# An antibody Fv against a Streptomyces acyl carrier protein

The binder covers a largely acidic surface on the acyl carrier protein of Streptomyces sioyaensis, taking in an aspartate-rich loop, an adjoining helical face with nonpolar side chains, and the end of the proline-rich tail. All structures and effects here come from computation, not experiment.

Target sequence: MKRDEALDMVKESLAEIVPDADFTALGPDDTFRDALEIDSLDFLSFIEILGRRTGFRIEDEDAPYLTTLADSADFLVARTAVTRRTDDPVLESADRLARHPEDADPGRAEPGPRTA

Starting Fv: VH: DVQLQESGPSLVKPSQTLSLTCSVTGDSITRQPWSWIRKFPGNRLEYMGFVNAGGNTDYNPSLKSRISITRDTSKNQYYLDLNSVTTEDTATYYCANGNLRYWGQGTLVTVSA VL: DIVLTQSPATLSVTPGNSVSLSCRASQSVRIYLHWYQQKSHESPRLLIKYAVLLDSGIPSRFSGSGSGTDFTLSINSVETEDFGMYFCQQMLRDISTFGGGTKLEIK

Co-folded model of the target and the binder:
């Protein structure tokens, strides 16, 4: 998937949670949970929507990288590129996860620097 | 554009607290996480910790008993305090944003008697 | 603790030739590996995100590959401005770690 397509999908998924979201005021590296005042349940809904739209299962350890527009778009692009390229067991697991997006665990708040 | 600038003393005596300031311009520090990283002589990099957009912190376990990262949102600054320093804490200290795309210039801090 | 081992420690190359730099993780970091360049007296510069994605403004002669435990940074037709240190970084865990670095120097 192209990066602009990934970015649109992220914004559309957030808009399902916050219908009046104004992305023009949100910088690409800004944490959108705080900017859009998304609570933990809203964040779980966002993860579920992304998993459903992409067909990827999103794991608990992925959630920290889905907190800014830029990181979320890059994550989606990288997942597409990696899943097409190898028989790596990790990538095989990611393909199985894409079939079960609704099993994503609650998003982690305030993870490492990657949630930046 | 986000810009970061480290400031603080260049020389600290052993057993004292190393205190640094990162001044951020171009965005509010409440909108993303902010990090501290150091580079030792010999070019080894160590991630020290961060403060996130909500004001919560997490630290490198090797430093957790000695490190504190705080912020002052009214000044758009965040801070590093490293207690009980030794000569092994001599390094160039960098502030950076959360995804490590924007870095300060770095400041060399020497710990010497 | 995830240890990143970079090899070689030093790589001497004549400009115009191509090189590959290795980063090996002690356990899988999936796709969560990034590459940085640091020239003398400069701050680190992000080159590659998520093992394979070029950061904005990075020349296309740089590329990344790998996943899991074995990662490669490739520079096609090295230019004189490319000399310096190269670091890999894992960001799968809450606290990130860096590799020991590879120094790229002129032959």
């Amino acid at each position: 998937m192209k990066r602009d397509e990934a970015l649109d999908m992220v914004k559309e998924s957030l808009a399902e949670i916050v219908p009046d979201a104004d992305f023009t005021a949100l910088g690409p590296d800004d944490t959108f949970r705080d900017a859009l005042e998304i609570d933990s349940l809203d964040f779980l809904s966002f993860i579920e929507i992304l998993g459903r739209r992409t067909g990827f299962r999103i794991e608990d350890e992925d959630a920290p990288y889905l907190t800014t527009l830029a990181d979320s778009a890059d994550f989606l692009v990288a997942r597409t590129a990696v899943t097409r390229r190898t028989d790596d067991p990790v990538l095989e697991s990611a393909d199985r996860l894409a079939r079960h997006p609704e099993d994503a665990d609650p998003g982690r708040a305030e993870p490492g620097p990657r949630t930046a | 554009d986000v810009q970061l600038q480290e400031s603080g003393p260049s020389l600290v005596k052993p057993s004292q607290t190393l205190s640094l300031t990162c001044s951020v311009t171009g965005d509010s520090i409440t909108r993303q996480p902010w990090s501290w990283i150091r580079k030792f002589p010999g070019n080894r990099l160590e991630y020290m910790g961060f403060v996130n957009a909500g004001g919560n912190t997490d630290y490198n376990p090797s430093l957790k008993s000695r490190i504190s990262i705080t912020r002052d949102t009214s000044k758009n600054q965040y801070y590093l305090d490293l207690n009980s320093v030794t000569t092994e804490d001599t390094a160039t200290y960098y502030c950076a944003n959360g995804n490590l795309r924007y870095w300060g210039q770095g400041t060399l801090v020497t710990v010497s008697a | 603790d995830i240890v990143l081992t970079q090899s070689p420690a030093t790589l001497s190359v004549t400009p115009g030739n191509s090189v590959s730099l290795s980063c090996r993780a002690s356990q899988s970091v999936r796709i969560y590996l990034h590459w940085y360049q640091q020239k003398s007296h400069e701050s680190p510069r992000l080159l590659i995100k998520y093992a394979v994605l070029l950061d904005s403004g990075i020349p296309s002669r740089f590329s990344g590959s790998g996943s899991g435990t074995d990662f490669t940074l490739s520079i096609n037709s090295v230019e004189t401005e490319d000399f310096g240190m190269y670091f890999c970084q894992q960001m799968l865990r809450d606290i990130s770690t860096f590799g020991g670095g590879t120094k790229l120097e002129i032959k």

H: and L: mark the binder's heavy and light chains, numbered sequentially rather than by an antibody convention; unprefixed residues are the target's. Initially, H:Arg31 forms a salt bridge with Asp30, while the light chain lies over Tyr65 and the helix from Asp74 to Ala78. Each mutant is built on the running best and compared with it.

## CDR-H3, CDR-L3 and CDR-L2

The model says that H:glycine 98 to asparagine, together with L:methionine 91 to glutamate, weakens the interface. H:Gly98 grazes Pro113 and Ala116, while L:Met91 packs against Pro113 and Arg114 and makes a backbone hydrogen bond to Tyr65. The mutant cannot be placed reliably. Extra negative charge may suit this surface poorly, but either mutation could be responsible.

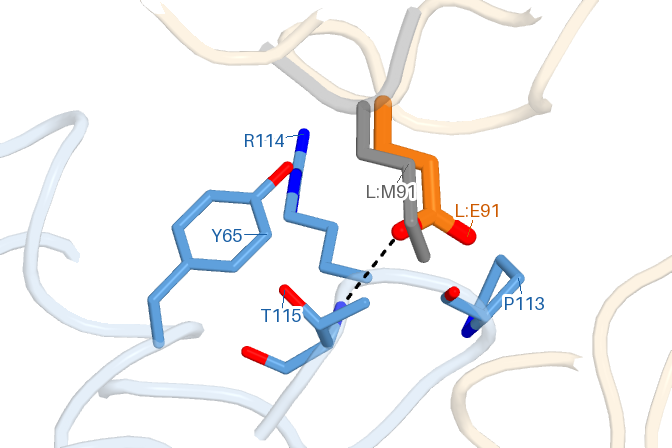
L:Methionine 91 to glutamate near Tyr65, Pro113 and Arg114, with the old side chain gray, the new one orange and target residues blue. Only one of the repeated predictions is pictured each time, with dashes for its possible hydrogen bonds; the text follows the consensus of the predictions, so the two can differ.

Summary for L:leucine 53 to phenylalanine: a predicted setback. The CDR-L2 leucine rests on Asp74, Val77 and Ala78. No trustworthy pose emerges with the ring, which may be too bulky for that spot.

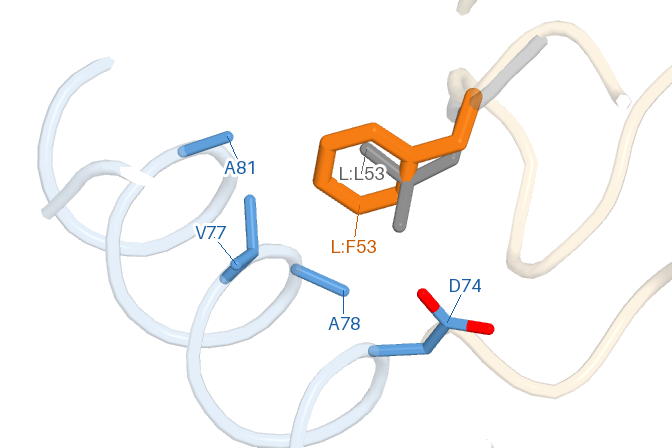
L:Leucine 53 to phenylalanine, laid onto the earlier pose, beside Asp74, Val77 and Ala78.

Let's talk about L:methionine 91 to arginine. It is predicted to help binding, and the mutant becomes the running best. The backbone bond to Tyr65 survives, the packing against the tail goes, and the Fv shifts, bringing L:Val52 onto Ala78. Positive charge plausibly complements the acidic surface, though the arginine shows no salt bridge in this pose.

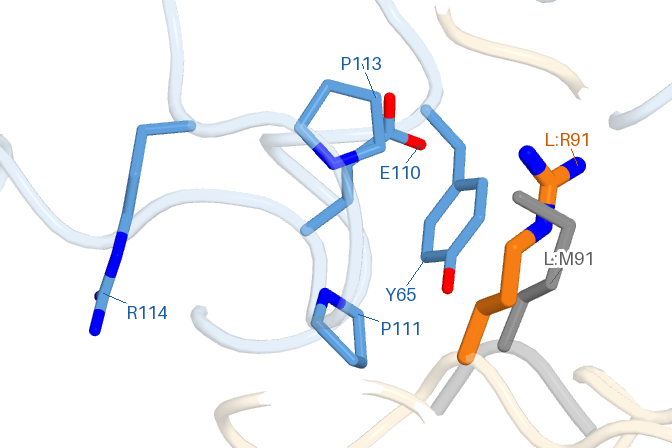
L:Methionine 91 to arginine near Tyr65, Pro113 and Arg114.

## CDR-H2 and the light-chain loops

In the model, H:asparagine 52 to aspartate leaves the interface about as strong. Neither residue keeps hold of the target, and H:Phe50 loses its packing on Pro113 without evident cost.

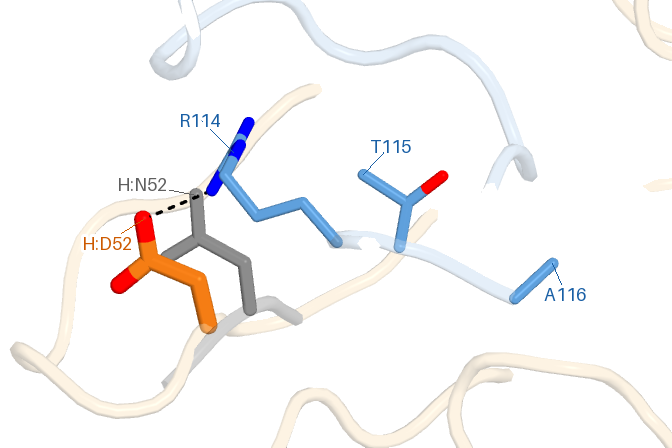
H:Asparagine 52 to aspartate near Arg114, Thr115 and Ala116.

For L:tyrosine 32 to lysine, the prediction is a major setback. This CDR-L1 tyrosine hydrogen-bonds to Asp62 and packs against it, Tyr65 and Phe75. Lysine yields no reliable pose, so a positive charge near an aspartate apparently cannot substitute for those interactions.

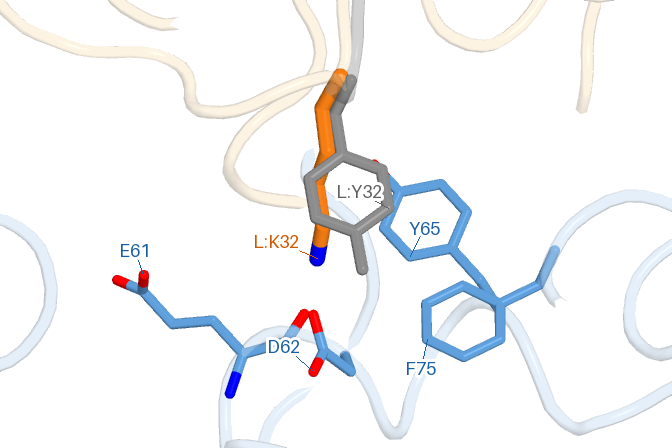
L:Tyrosine 32 to lysine, laid onto the earlier pose, among Asp62, Tyr65 and Phe75.

Take H:phenylalanine 50 to serine with L:arginine 93 to glutamate. Predicted binding hardly changes. The ring's packing on Gly112, Pro113 and Arg114 disappears, as does the arginine's salt bridge to Glu61, and neither replacement finds a stable partner. Those contacts seem dispensable here.

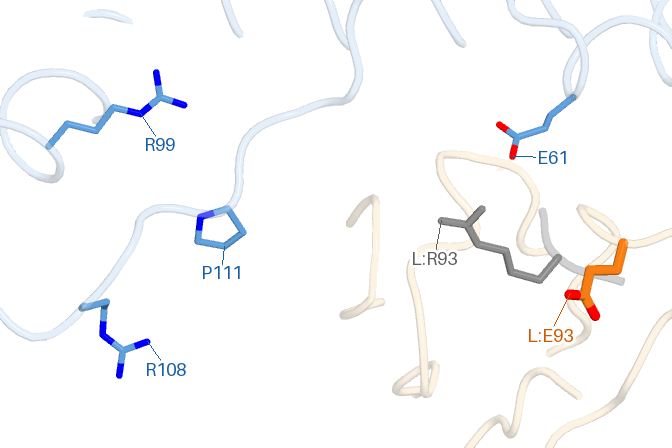
L:Arginine 93 to glutamate near Glu61, Arg108 and Pro111.

The model says L:serine 96 to glycine leaves the interface intact. This CDR-L3 position has no lasting target contact before or after, so there is probably little to lose.

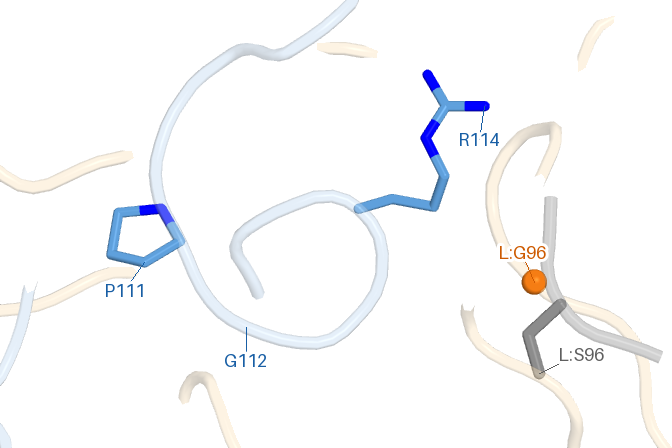
L:Serine 96 to glycine near Pro111, Gly112 and Arg114.

## Around Asp29, Asp34 and Asp62

Summary for H:alanine 53 to serine: a computed setback. The CDR-H2 alanine brushes Thr31 and Asp34, whereas serine hydrogen-bonds to Asp34. The contacts don't explain the decline; perhaps the bond fails to repay the cost of stripping water from both groups.

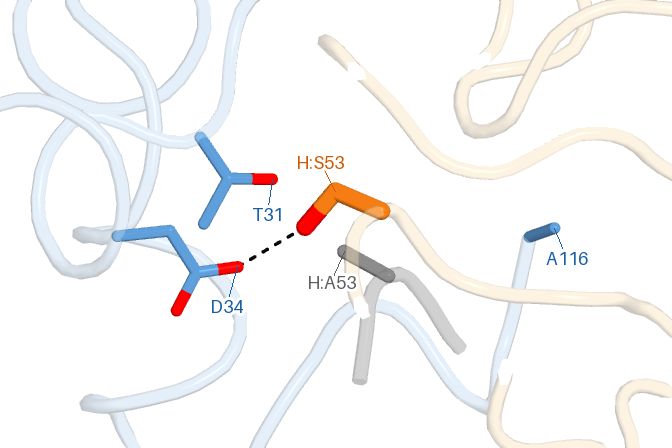
H:Alanine 53 to serine beside Thr31 and Asp34.

Consider L:tyrosine 32 to phenylalanine. It is expected to hurt binding badly, and the pose becomes uncertain. Only the hydroxyl is removed, suggesting that a ring in this position depends on the hydrogen bond to Asp62.

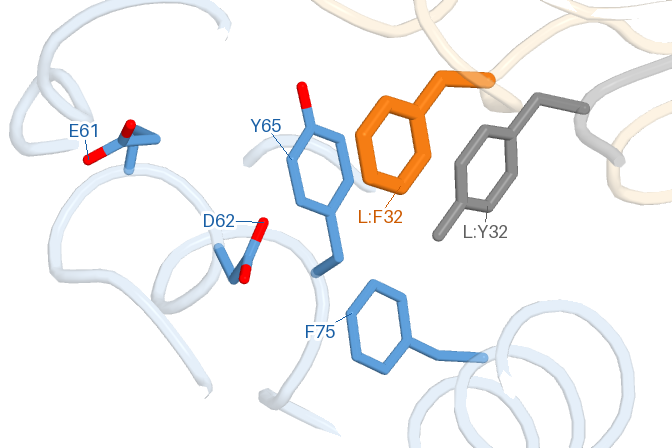
L:Tyrosine 32 to phenylalanine among Asp62, Tyr65 and Phe75.

According to the model, H:asparagine 99 to leucine greatly weakens the interface. The CDR-H3 asparagine, hydrogen-bonded to Asp29 in the starting design, only grazes Asp29 and Asp71 in the running best. Leucine gives no dependable pose, possibly because a greasy side chain sits badly among carboxylates.

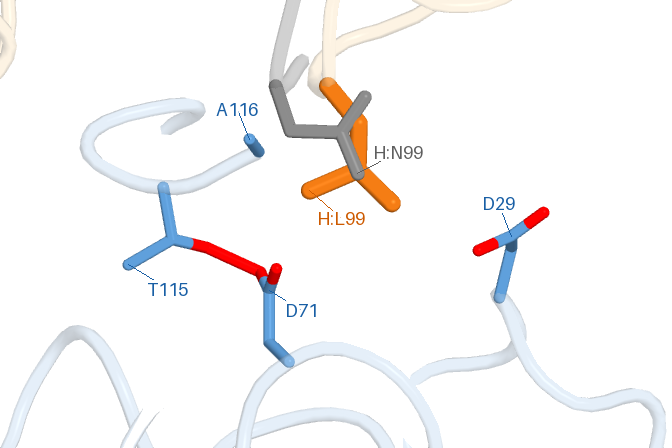
H:Asparagine 99 to leucine near Asp29 and Asp71.

For H:glycine 54 to serine, the prediction is neutral. Glycine has no persistent contact, and serine just reaches Asp34. The pose moves and H:Phe50 comes off Pro113, again with little apparent consequence.

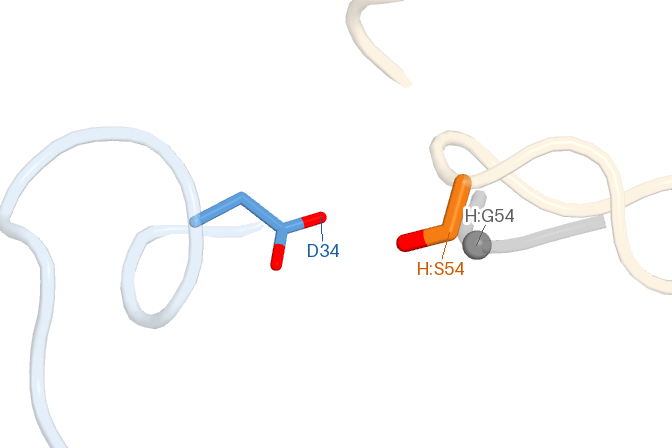
H:Glycine 54 to serine near Asp34.

## The helical face and Tyr65

Let's look at H:alanine 53 to proline with L:leucine 53 to valine. The pair is predicted to help binding and is carried forward. Proline brushes Thr31 and Asp34 as alanine did, while valine keeps Val77 and Ala78 but releases Asp74. Elsewhere L:Tyr50 gains a hydrogen bond to Asp71, and L:Val52 loses its packing on Val82. Proline may stiffen its loop and valine may seat better on the helix, but their contributions cannot be separated.

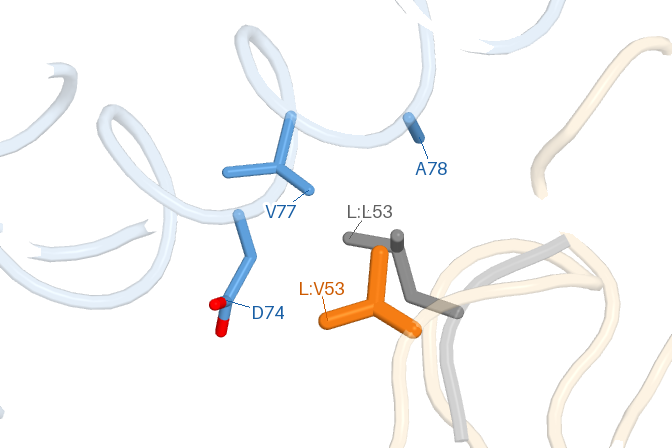
L:Leucine 53 to valine beside Asp74, Val77 and Ala78.

The model says L:tyrosine 32 to glycine greatly strengthens the interface, giving a new running best. The bond to Asp62 goes, and packing against Tyr65 dwindles to a touch. Tyr65 trades its hydrogen bonds with the backbones of L:Arg91 and L:Leu92 for one with that of L:Val29. Meanwhile L:Arg30 packs against Glu61, and H:Pro53 against Asp34.

Removing the side chain probably lets CDR-L1 settle differently around Tyr65. Lysine and phenylalanine, by contrast, keep much of the bulk without tyrosine's hydroxyl.

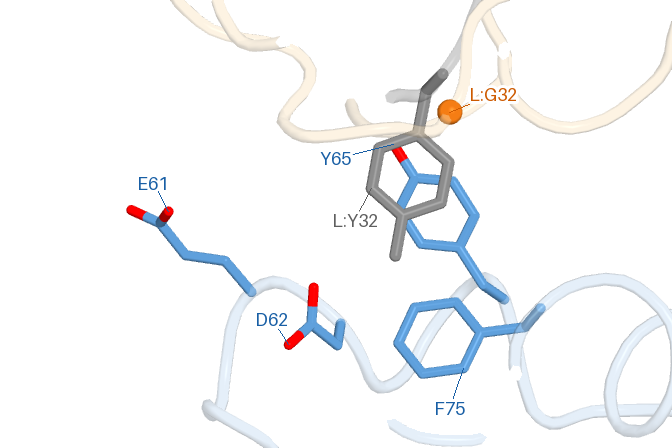
L:Tyrosine 32 to glycine among Glu61, Asp62 and Tyr65.

## The heavy-chain loops and the light-chain flank

Summary for H:proline 33 to aspartate: a neutral change in the model. The CDR-H1 proline packs against Thr31; in a shifted pose, aspartate meets Pro111 instead, seemingly an even trade.

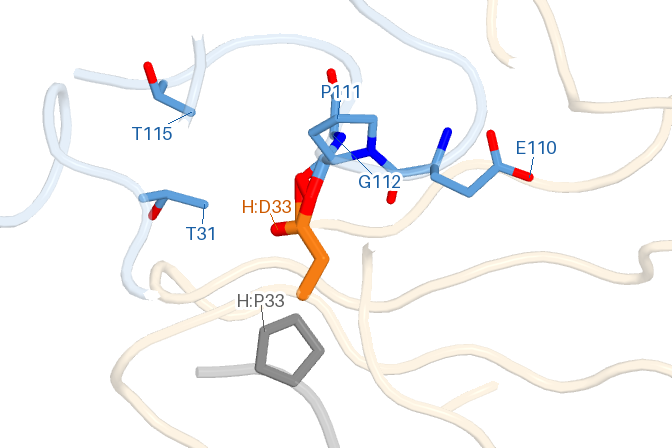
H:Proline 33 to aspartate near Thr31 and Pro111.

Now consider H:asparagine 56 to glycine. Predicted binding stays much the same. The pose moves, but neither residue engages the target from this part of CDR-H2.

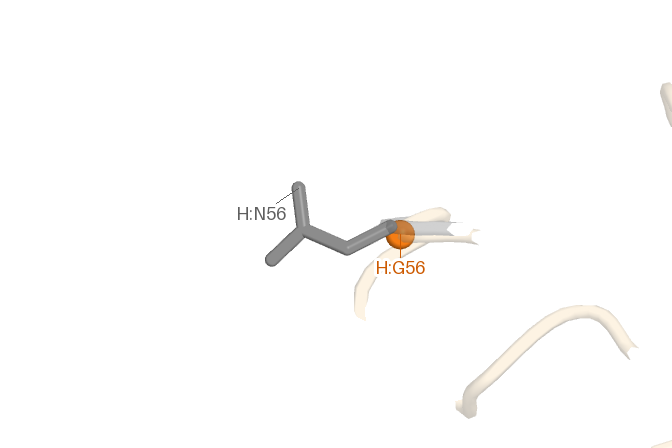
H:Asparagine 56 to glycine, with no target residue close enough to draw.

The model has L:lysine 49 to aspartate sharply weakening the interface. This framework lysine packs against Asp74 and forms a salt bridge with it, despite the nearby like charge of Arg3. Aspartate holds no contact, the Fv shifts, and H:Pro53 leaves Asp34. Turning attraction to Asp74 into repulsion is the likely cause.

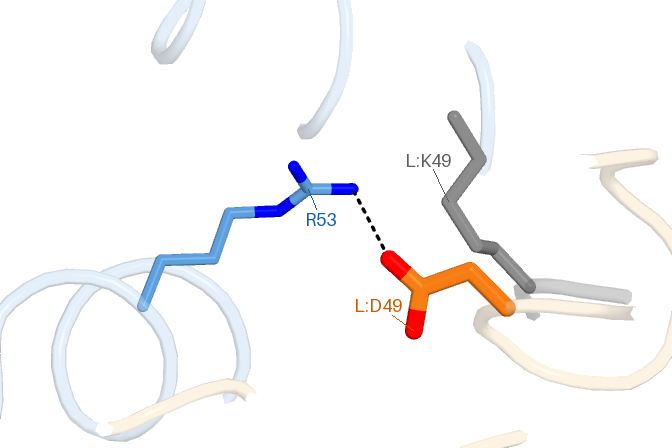
L:Lysine 49 to aspartate, with the old binder laid onto the new pose and the target's Arg53 drawn.

For H:aspartate 58 to glycine with L:glycine 32 to alanine, the computed result is a large setback. Position H:58 has no stable contact either way. Alanine packs against Tyr65 and H:Asn52 gains Glu110, but the shifted pose loses the L:Val29 bond to Tyr65, along with the packing of L:Arg30 on Asp62 and H:Pro53 on Asp34. Even a methyl may disturb the arrangement glycine allows, although the heavy-chain mutation could share the blame.

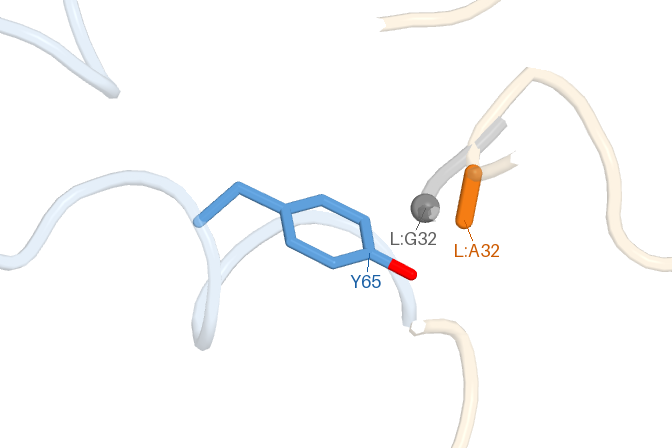
L:Glycine 32 to alanine beside Tyr65.

Let's talk about H:asparagine 97 to aspartate with H:glycine 98 to phenylalanine. Together they are predicted to hurt binding severely. The original residues lightly touch Asp29 and the tip of the tail, respectively; neither replacement holds a contact. As the Fv moves, H:Asn99 loses its hydrogen bond to Asp29 and L:Leu92 leaves Pro64. Repulsion from Asp29, crowding by the ring, or both could be at work.

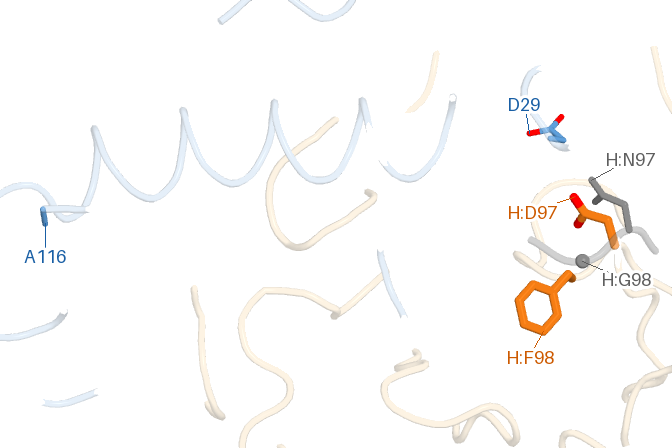
H:Asparagine 97 to aspartate and H:glycine 98 to phenylalanine near Asp29 and Ala116.

## The surface as a whole

The best design carries H:Pro53, L:Gly32, L:Val53 and L:Arg91. Its interface is modelled with confidence and predicted to be far better than the starting one.

Final Fv: VH: DVQLQESGPSLVKPSQTLSLTCSVTGDSITRQPWSWIRKFPGNRLEYMGFVNPGGNTDYNPSLKSRISITRDTSKNQYYLDLNSVTTEDTATYYCANGNLRYWGQGTLVTVSA VL: DIVLTQSPATLSVTPGNSVSLSCRASQSVRIGLHWYQQKSHESPRLLIKYAVVLDSGIPSRFSGSGSGTDFTLSINSVETEDFGMYFCQQRLRDISTFGGGTKLEIK

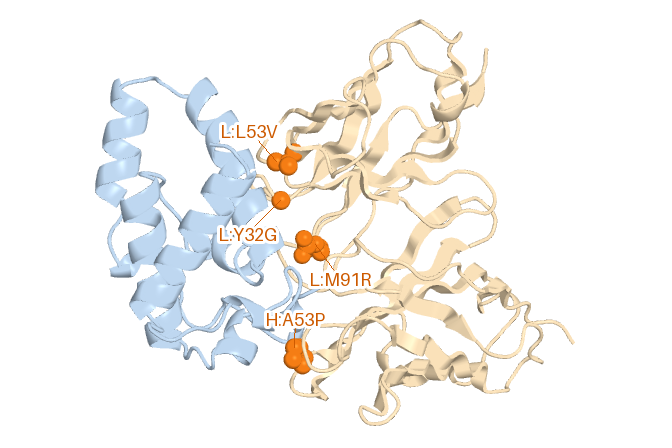
The final complex, with the target pale blue, the binder pale orange and side chains that differ from the start as orange spheres.

The predictions favor positive charges placed against particular carboxylates: L:Lys49 at Asp74, and L:Arg91, which pairs with Asp71 in the final complex. H:Arg31 at Asp30 and L:Arg30 at Glu59 and Asp62 fit this pattern, though neither is tested by mutation. Polar partners also feature, with H:Asn99 bonding to Asp29 and L:Tyr50 to Asp71 while it packs against Tyr65 and Phe75.

Elsewhere the model prefers compact residues: glycine at L:32 beside Tyr65, and the pairing of valine at L:53, over Val77 and Ala78, with proline at H:53, against Asp34. Much of CDR-H2 tolerates change, and its contacts with the tail appear to matter little.

The predictions argue against aspartate at L:49, leucine at H:99, serine at H:53, phenylalanine at L:53, and lysine or phenylalanine at L:32. Alanine at L:32, acids at L:91 or H:97, and larger residues at H:98 are also suspect, though each appears only alongside another mutation.